Mutations at the interface between a nanobody and the LytR LytTR domain

An aspartate on an accessible β-strand, offering both its backbone and its carboxylate to a partner, marks this site on the HTH LytTR-type domain of Staphylococcus haemolyticus sensory transduction protein LytR. The binder is a 121-residue nanobody, numbered sequentially rather than by an antibody scheme. All structures and outcomes here are predicted by a model, not measured by experiment.

Target sequence: LPIEMNERIYVIRKDDITAVSVNNGITTINTTHRTYQTNEPLNYYEKKLSNNTFIKIHRATIINKTHIDSVEHWFNYTYQVTMTSGDKFQVSRSFMKAFKHEIGL

Starting nanobody: QWQLVESGGGLVQAGGSLRLSCTASGRGFSKANMGWYRQTAGNEREWVAFITGGGGTRYADSVKGRFTISRDNAKNTVYLQMNSLKPEDTAVYYCARGVIFDGGLVAYGYWGQGTPVTVSS

This is the structural model for those sequences.
């Protein structure tokens, strides 16, 4: 996956990507080594990362299910996911059914 | 895609010991939560122990003090040292990768052939 940040192109293994999320128009790509920030929208990465490994858990978040460490109950009958990096993401209510199916919960 | 290969099972007399091994072929082993399960004929798989990526361990009450789970990240291997074995420990033993949920391990559904353990009285 090529990622442009600060006029440099980084080529990142998809297996090393743990999550992609958007906040205030900035897309953050979490990996096992470092984070990257880009201006591409989430749906760009949804298409680039469309396989059985990545799942959408929030309108603003996709995660790599092979990097999930733990899942815990959260507000409003949802879950919080902790990745192997320590990063935390919430599964929004509309994505709960699909998430539970993917993880076997 | 991970593959898990269990080994080290066999026939042992009650009171004896065995060490099981599980080798993983996959990336990210050092961060993965790993566990052991066992199954007797006609029954569901029973959780035995798990070890987190950070080295934290938990055991089923039936094996506490007798079994020790450990890992060697350089070899992509998790171990189960089984001491003071009883006939009730007779089962096929499986390792699994999983997700921590409610203080337990939820396996990802990757199961190998398992390694059979028979404890004779």
């Amino acid at each position: 996956l090529p990622i442009e940040m600060n006029e440099r192109i980084y080529v990142i293994r998809k297996d090393d990507i743990t999550a992609v999320s958007v906040n205030n128009g900035i897309t953050t790509i979490n990996t096992t080594h470092r984070t990257y920030q880009t201006n591409e929208p989430l749906n760009y990465y949804e298409k680039k990362l469309s396989n059985n490994t990545f799942i959408k858990i929030h309108r603003a978040t996709i995660i790599n299910k092979t990097h999930i460490d733990s899942v815990e109950h959260w507000f409003n009958y949802t879950y919080q996911v902790t990745m192997t990096s320590g990063d935390k993401f919430q599964v929004s209510r509309s994505f709960m059914k699909a998430f539970k199916h993917e993880i076997g919960l | 895609q991970w593959q898990l290969v269990e080994s080290g099972g066999g026939l042992v007399q009650a009171g004896g010991s065995l060490r099981l091994s599980c080798t993983a072929s996959g990336r990210g082993f050092s961060k993965a939560n790993m566990g052991w399960y066992r199954q007797t004929a006609g029954n569901e798989r029973e959780w035995v122990a798990f070890i987190t990526g950070g080295g934290g361990t938990r055991y089923a009450d039936s094996v506490k003090g007798r079994f020790t789970i450990s890992r060697d990240n350089a070899k992509n291997t998790v171990y189960l040292q089984m001491n003071s074995l009883k006939p009730e420990d007779t089962a096929v033993y499986y390792c699994a990768r999983g997700v921590i949920f409610d203080g337990g391990l939820v396996a990802y559904g990757y199961w190998g052939q398992g390694t059979p353990v028979t404890v004779s009285s």

In the starting complex, the nanobody's CDR3 loop pairs with the target strand at Asp69 and Val71, while CDR1 reaches target Arg13, Asp16, Asp69 and Thr84. Each mutant is made from and compared with the template, meaning the best design so far.

(1) Tyr108 to Leu, placed in the starting template, shifts predicted binding very favorably. The CDR3 tyrosine hydrogen-bonds to the backbone of target Lys65, whereas leucine only grazes that residue. A smaller side chain may fit more easily beside this target loop, but the contacts do not explain so large a gain. Leu108 is carried forward.

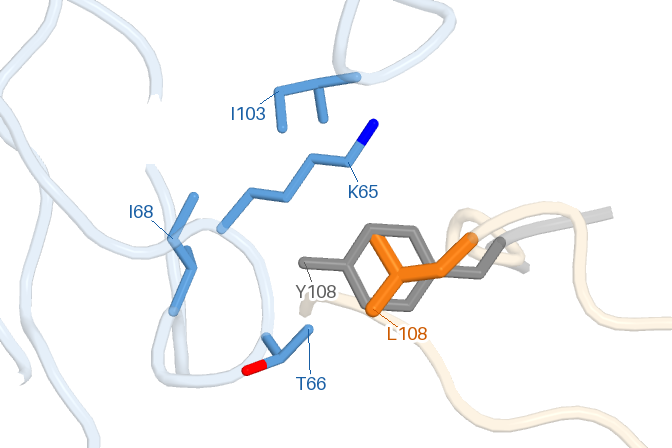
Tyr108 to Leu near target Lys65, Thr66, Ile68 and Ile103, with the old side chain gray, the new one orange and target residues blue. These views use one predicted model apiece and draw its polar contacts as dashes; the description keeps to bonds found in a majority of the models.

(2) The Arg27 to Ser mutation in CDR1 seems to do little to predicted binding. Arginine forms a salt bridge with target Asp16 but also lies against the like-charged Arg13. Serine instead hydrogen-bonds to the backbone of target Asp15, so gains and losses may roughly cancel. The template keeps Arg27.

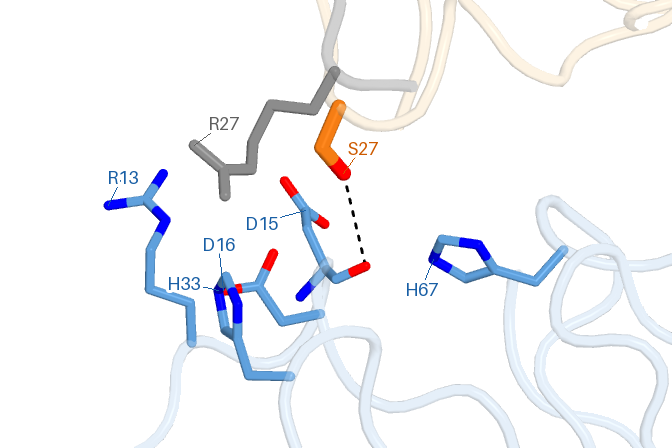
Arg27 to Ser beside target Arg13, Asp15 and Asp16.

(3) Introducing Ile100 to Arg with Asp102 to Asn is expected to raise binding. Arg100 preserves the backbone pairing with target Asp69 and Val71 and the contact with Ser70, and adds a salt bridge to Asp69. Asn102 gives up the aspartate's hydrogen bond to target His73. The new charge pair is a plausible cause, although neither mutation is tested alone. Both enter the template.

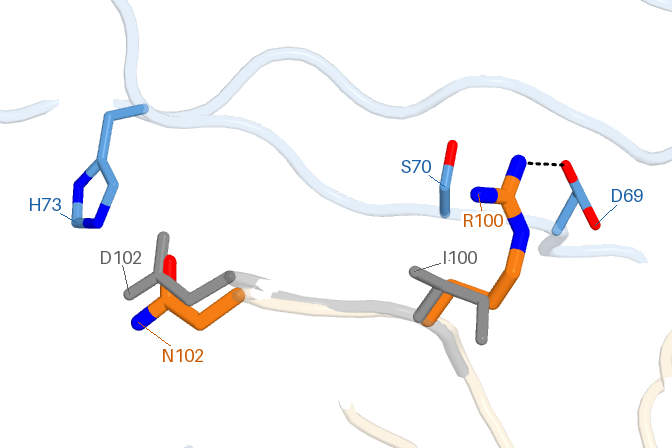
Ile100 to Arg and Asp102 to Asn, with target Asp69, Ser70 and His73.

(4) If Phe101 to Met and Val106 to Thr are tested together, the mutant is predicted to come out far behind the template. Phe101 nestles among target Val71, His73, Tyr79 and Leu105, and Val106 also rests on Leu105. The mutant cannot be placed reliably on the target. A flexible chain in place of the ring, or a hydroxyl in place of a methyl, may suit this largely nonpolar patch poorly. Neither is kept.

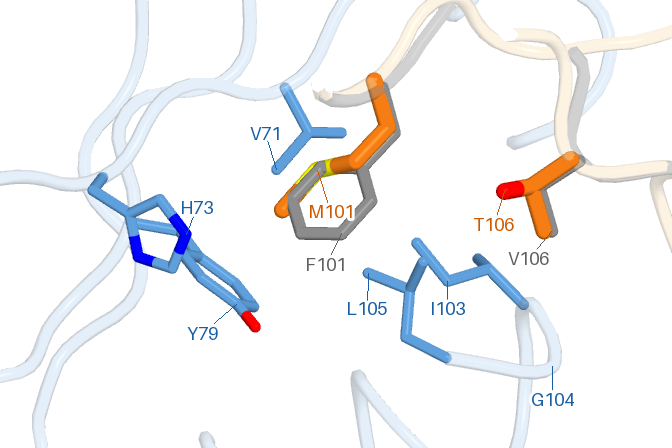
Phe101 to Met and Val106 to Thr, with target Val71, His73, Tyr79 and Leu105.

(5) Arg27 to Ser, placed in the template that now carries Arg100 and Asn102, leaves computed binding about where it was. Serine again exchanges the contacts with target Arg13 and Asp16 for a bond to the Asp15 backbone. Nanobody Gln1 gains a backbone hydrogen bond to Asp15 and Trp2 settles against target Thr66, without net benefit. Arg27 stays.

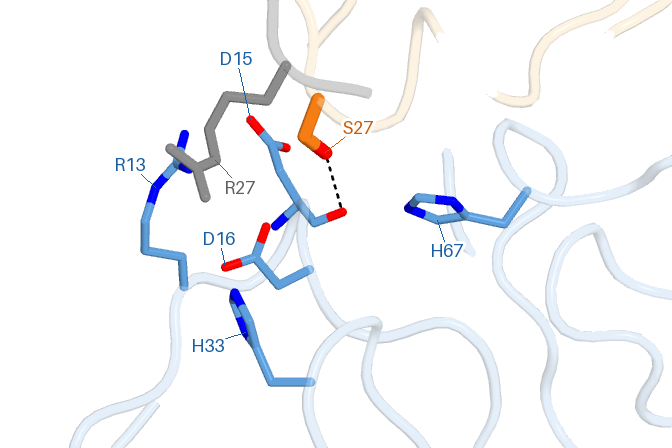
Arg27 to Ser among target Arg13, Asp15, Asp16, His33 and His67.

(6) The Arg97 to Asn mutation in CDR3 appears to make little difference in the model. Arginine lies against target Thr66 and bonds to its backbone, while the shorter asparagine scarcely reaches it. New packing elsewhere (nanobody Trp2 on target Thr66, Val99 and Val106 on target Ile103) may compensate, even as nanobody Arg27 and Lys31 stop packing against target Arg13 and Thr84. The template is unchanged.

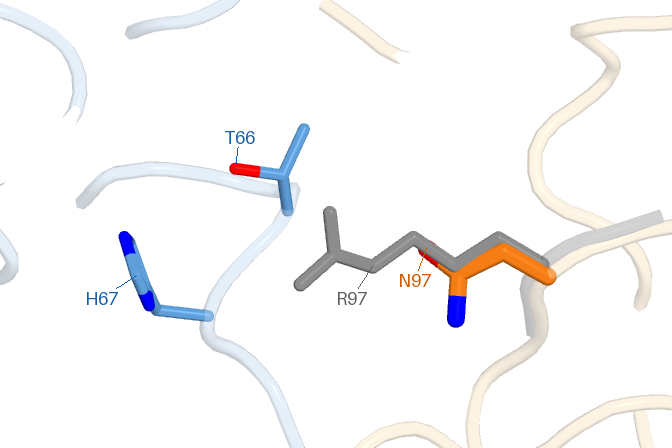
Arg97 to Asn beside target Thr66 and His67.

(7) Introducing Arg100 to Tyr is predicted to lower binding sharply. Arginine engages target Asp69 through both backbone and side chain, and no dependable binding geometry emerges with tyrosine. Lost charge is probably not the whole reason, since the earlier isoleucine supports the strand pairing. The rigid ring may also fit badly over target Ser70. Arg100 is retained.

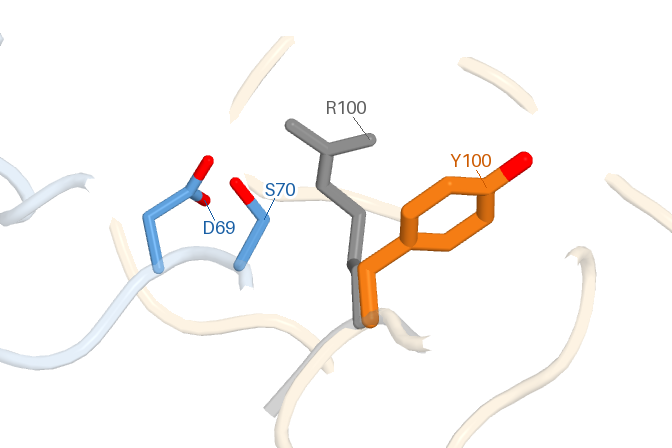
Arg100 to Tyr beside target Asp69 and Ser70.

(8) If Tyr110 to Thr is tested, it should, by prediction, come out ahead of the template. The CDR3 tyrosine only brushes target Lys65 and Thr66, and threonine makes no lasting target contact. Nanobody Arg97 also loses its hydrogen bond to the Thr66 backbone. The contacts offer no explanation, though less bulk at the rim may let CDR3 settle better. Thr110 is carried forward.

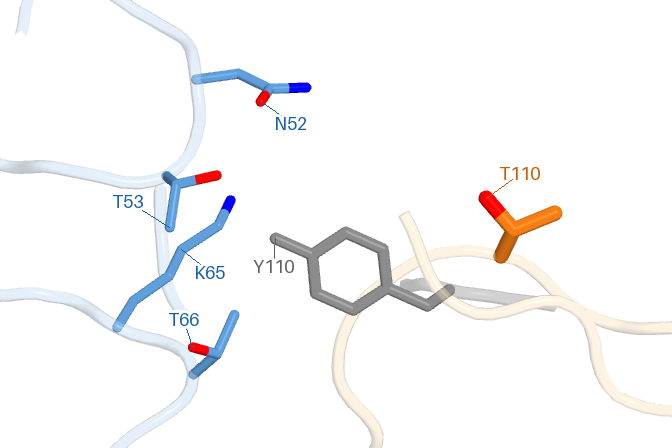
Tyr110 to Thr, with target Asn52, Thr53, Lys65 and Thr66.

(9) Arg27 to Trp, placed in this template, shifts modelled binding unfavorably. Tryptophan lies against target Arg13 and Asp15 and hydrogen-bonds to the latter, and nanobody Arg97 regains its bond to the target Thr66 backbone. These contacts apparently fail to replace the salt bridge to target Asp16. The mutation is dropped.

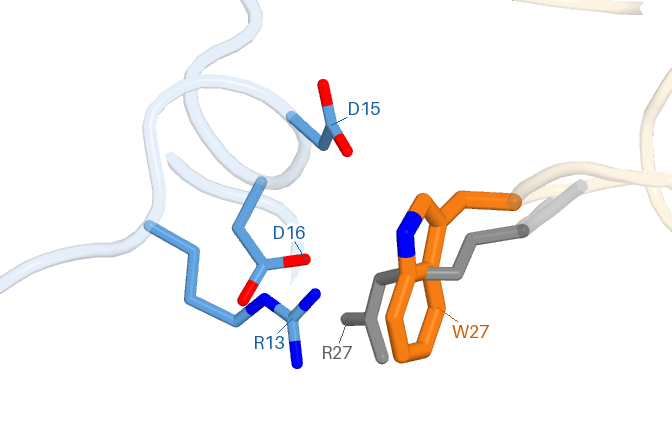
Arg27 to Trp beside target Arg13, Asp15 and Asp16.

(10) The Arg97 to Gln mutation seems neutral for predicted binding. Arginine now simply rests against target Thr66, whereas the glutamine amide hydrogen-bonds to its backbone. Nanobody Lys31 meanwhile loses its packing against target Thr84. As with asparagine, the result suggests that position 97 needs no positive charge. The template stands.

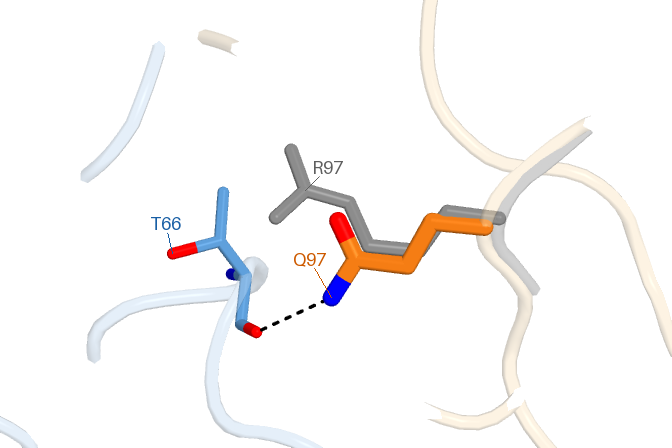
Arg97 to Gln beside target Thr66.

(11) Introducing Arg100 to Ile with Phe101 to Leu is expected to lower binding greatly. The pair removes both the charge facing target Asp69 and the ring lying among Val71, His73, Tyr79 and Leu105, and the mutant's placement is uncertain. Because earlier templates tolerate Ile100, suspicion falls on the smaller, nonaromatic Leu101, but its effect is not isolated. Both are discarded.

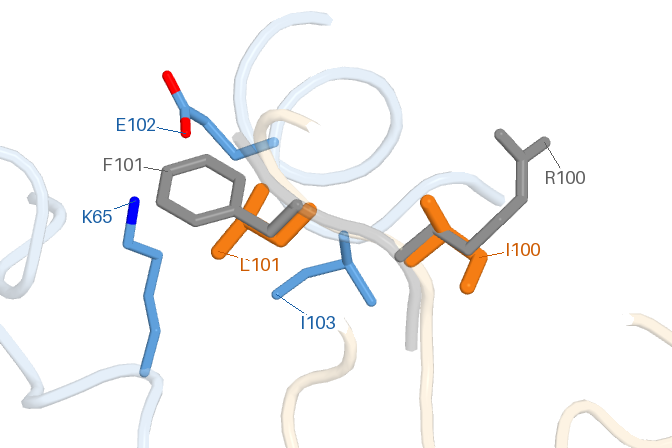
Arg100 to Ile and Phe101 to Leu, with the template overlaid on the mutant's pose and target Lys65, Glu102 and Ile103 drawn.

(12) If Arg27 to Ser is tested with Thr110 present, it is predicted to fall behind the template. Serine loses the salt bridge to target Asp16 and here only skims Arg13 and Asp15, without its earlier backbone hydrogen bond. That missing compensation may explain the difference from mutants 2 and 5, although nanobody Arg97 and Asn102 gain bonds to target Thr66 and His73. Arg27 remains.

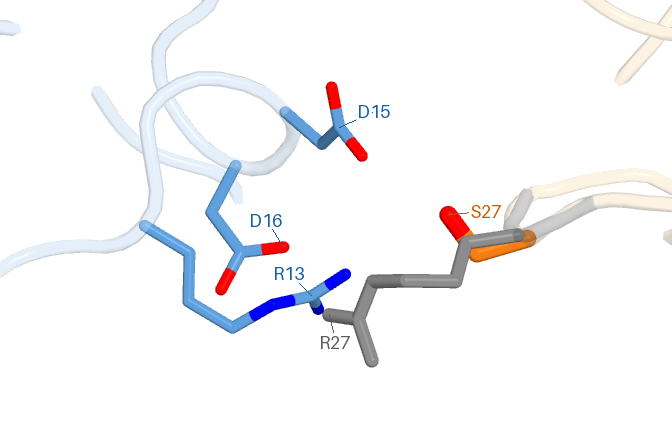
Arg27 to Ser, with target Arg13, Asp15 and Asp16.

(13) Arg97 to Leu, placed in the template, gives a slight unfavorable shift in computed binding. Leucine rests against target Thr66 as arginine does. Nanobody Trp2 and Arg27 gain packing against target Thr66 and Asp15, while Lys31 loses it at target Thr84. Given the tolerance of asparagine and glutamine, this spot may mildly prefer a polar side chain. Leucine is not adopted.

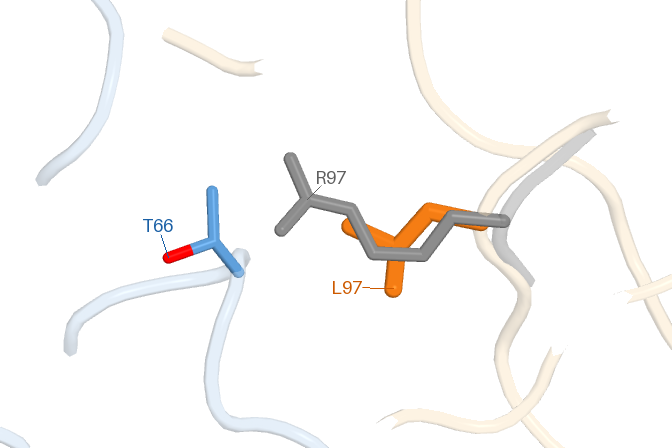
Arg97 to Leu beside target Thr66.

(14) The combination of Arg100 to Val and Val106 to Glu seems to hurt predicted binding badly. No trustworthy complex results, so the new contacts are unknown. Valine cannot form the salt bridge to target Asp69, and glutamate brings a charge to the position that covers nonpolar target Leu105. Either or both could be responsible, and neither is kept.

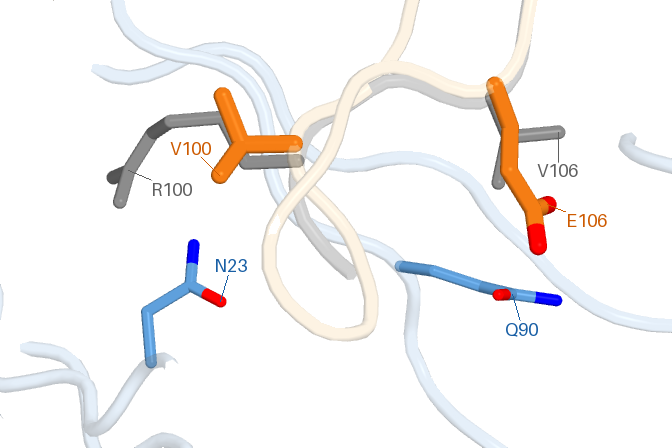
Arg100 to Val and Val106 to Glu, with the template overlaid on the mutant's pose and target Asn23 and Gln90 drawn.

(15) Introducing Arg27 to Glu is predicted to lower binding. The charge reversal creates a salt bridge with target Arg13 but puts a carboxylate near Asp16. Nanobody Arg97 and Asn102 gain hydrogen bonds to target Thr66 and His73, and Lys31 loses its packing against target Thr84. Pairing with Asp16 appears more useful than pairing with Arg13, perhaps because nearby Asp15 makes the patch acidic overall. The template keeps Arg27.

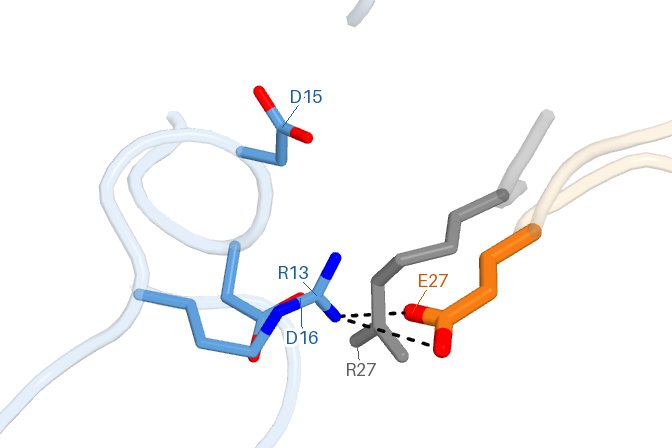
Arg27 to Glu beside target Arg13, Asp15 and Asp16.

The best design overall is mutant 8, which carries Ile100 to Arg, Asp102 to Asn, Tyr108 to Leu and Tyr110 to Thr. It is predicted to bind far better than the starting nanobody, and its interface is modelled with confidence.

Final nanobody: QWQLVESGGGLVQAGGSLRLSCTASGRGFSKANMGWYRQTAGNEREWVAFITGGGGTRYADSVKGRFTISRDNAKNTVYLQMNSLKPEDTAVYYCARGVRFNGGLVALGTWGQGTPVTVSS

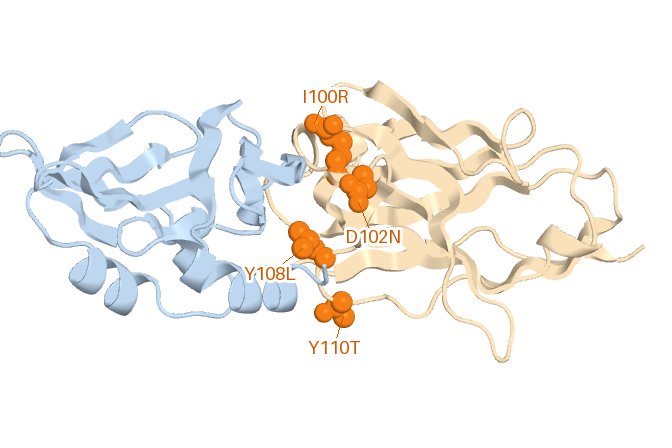
The final complex, with the target pale blue, the nanobody pale orange and side chains that differ from the start as orange spheres.

Against this target, the predictions favor a CDR3 whose backbone pairs with target Asp69 and Val71, with arginine at position 100 to meet the carboxylate that nanobody Asn33 also contacts. Alongside, they favor nonpolar packing by nanobody Val99, Phe101 and Val106, with the aromatic ring among target Val71, His73, Tyr79 and Leu105, although position 99 is untested and the evidence at 101 and 106 comes from double mutants. Near target Lys65 and Thr66, the smaller Leu108 and Thr110 are preferred to tyrosines, and position 97 accepts several polar side chains. Arginine facing target Asp16 is the preferred residue at position 27, where serine matches it only in earlier templates. The predictions argue against tyrosine at 100, tryptophan or glutamate at 27, and combinations that remove the ring at 101 or make 106 polar.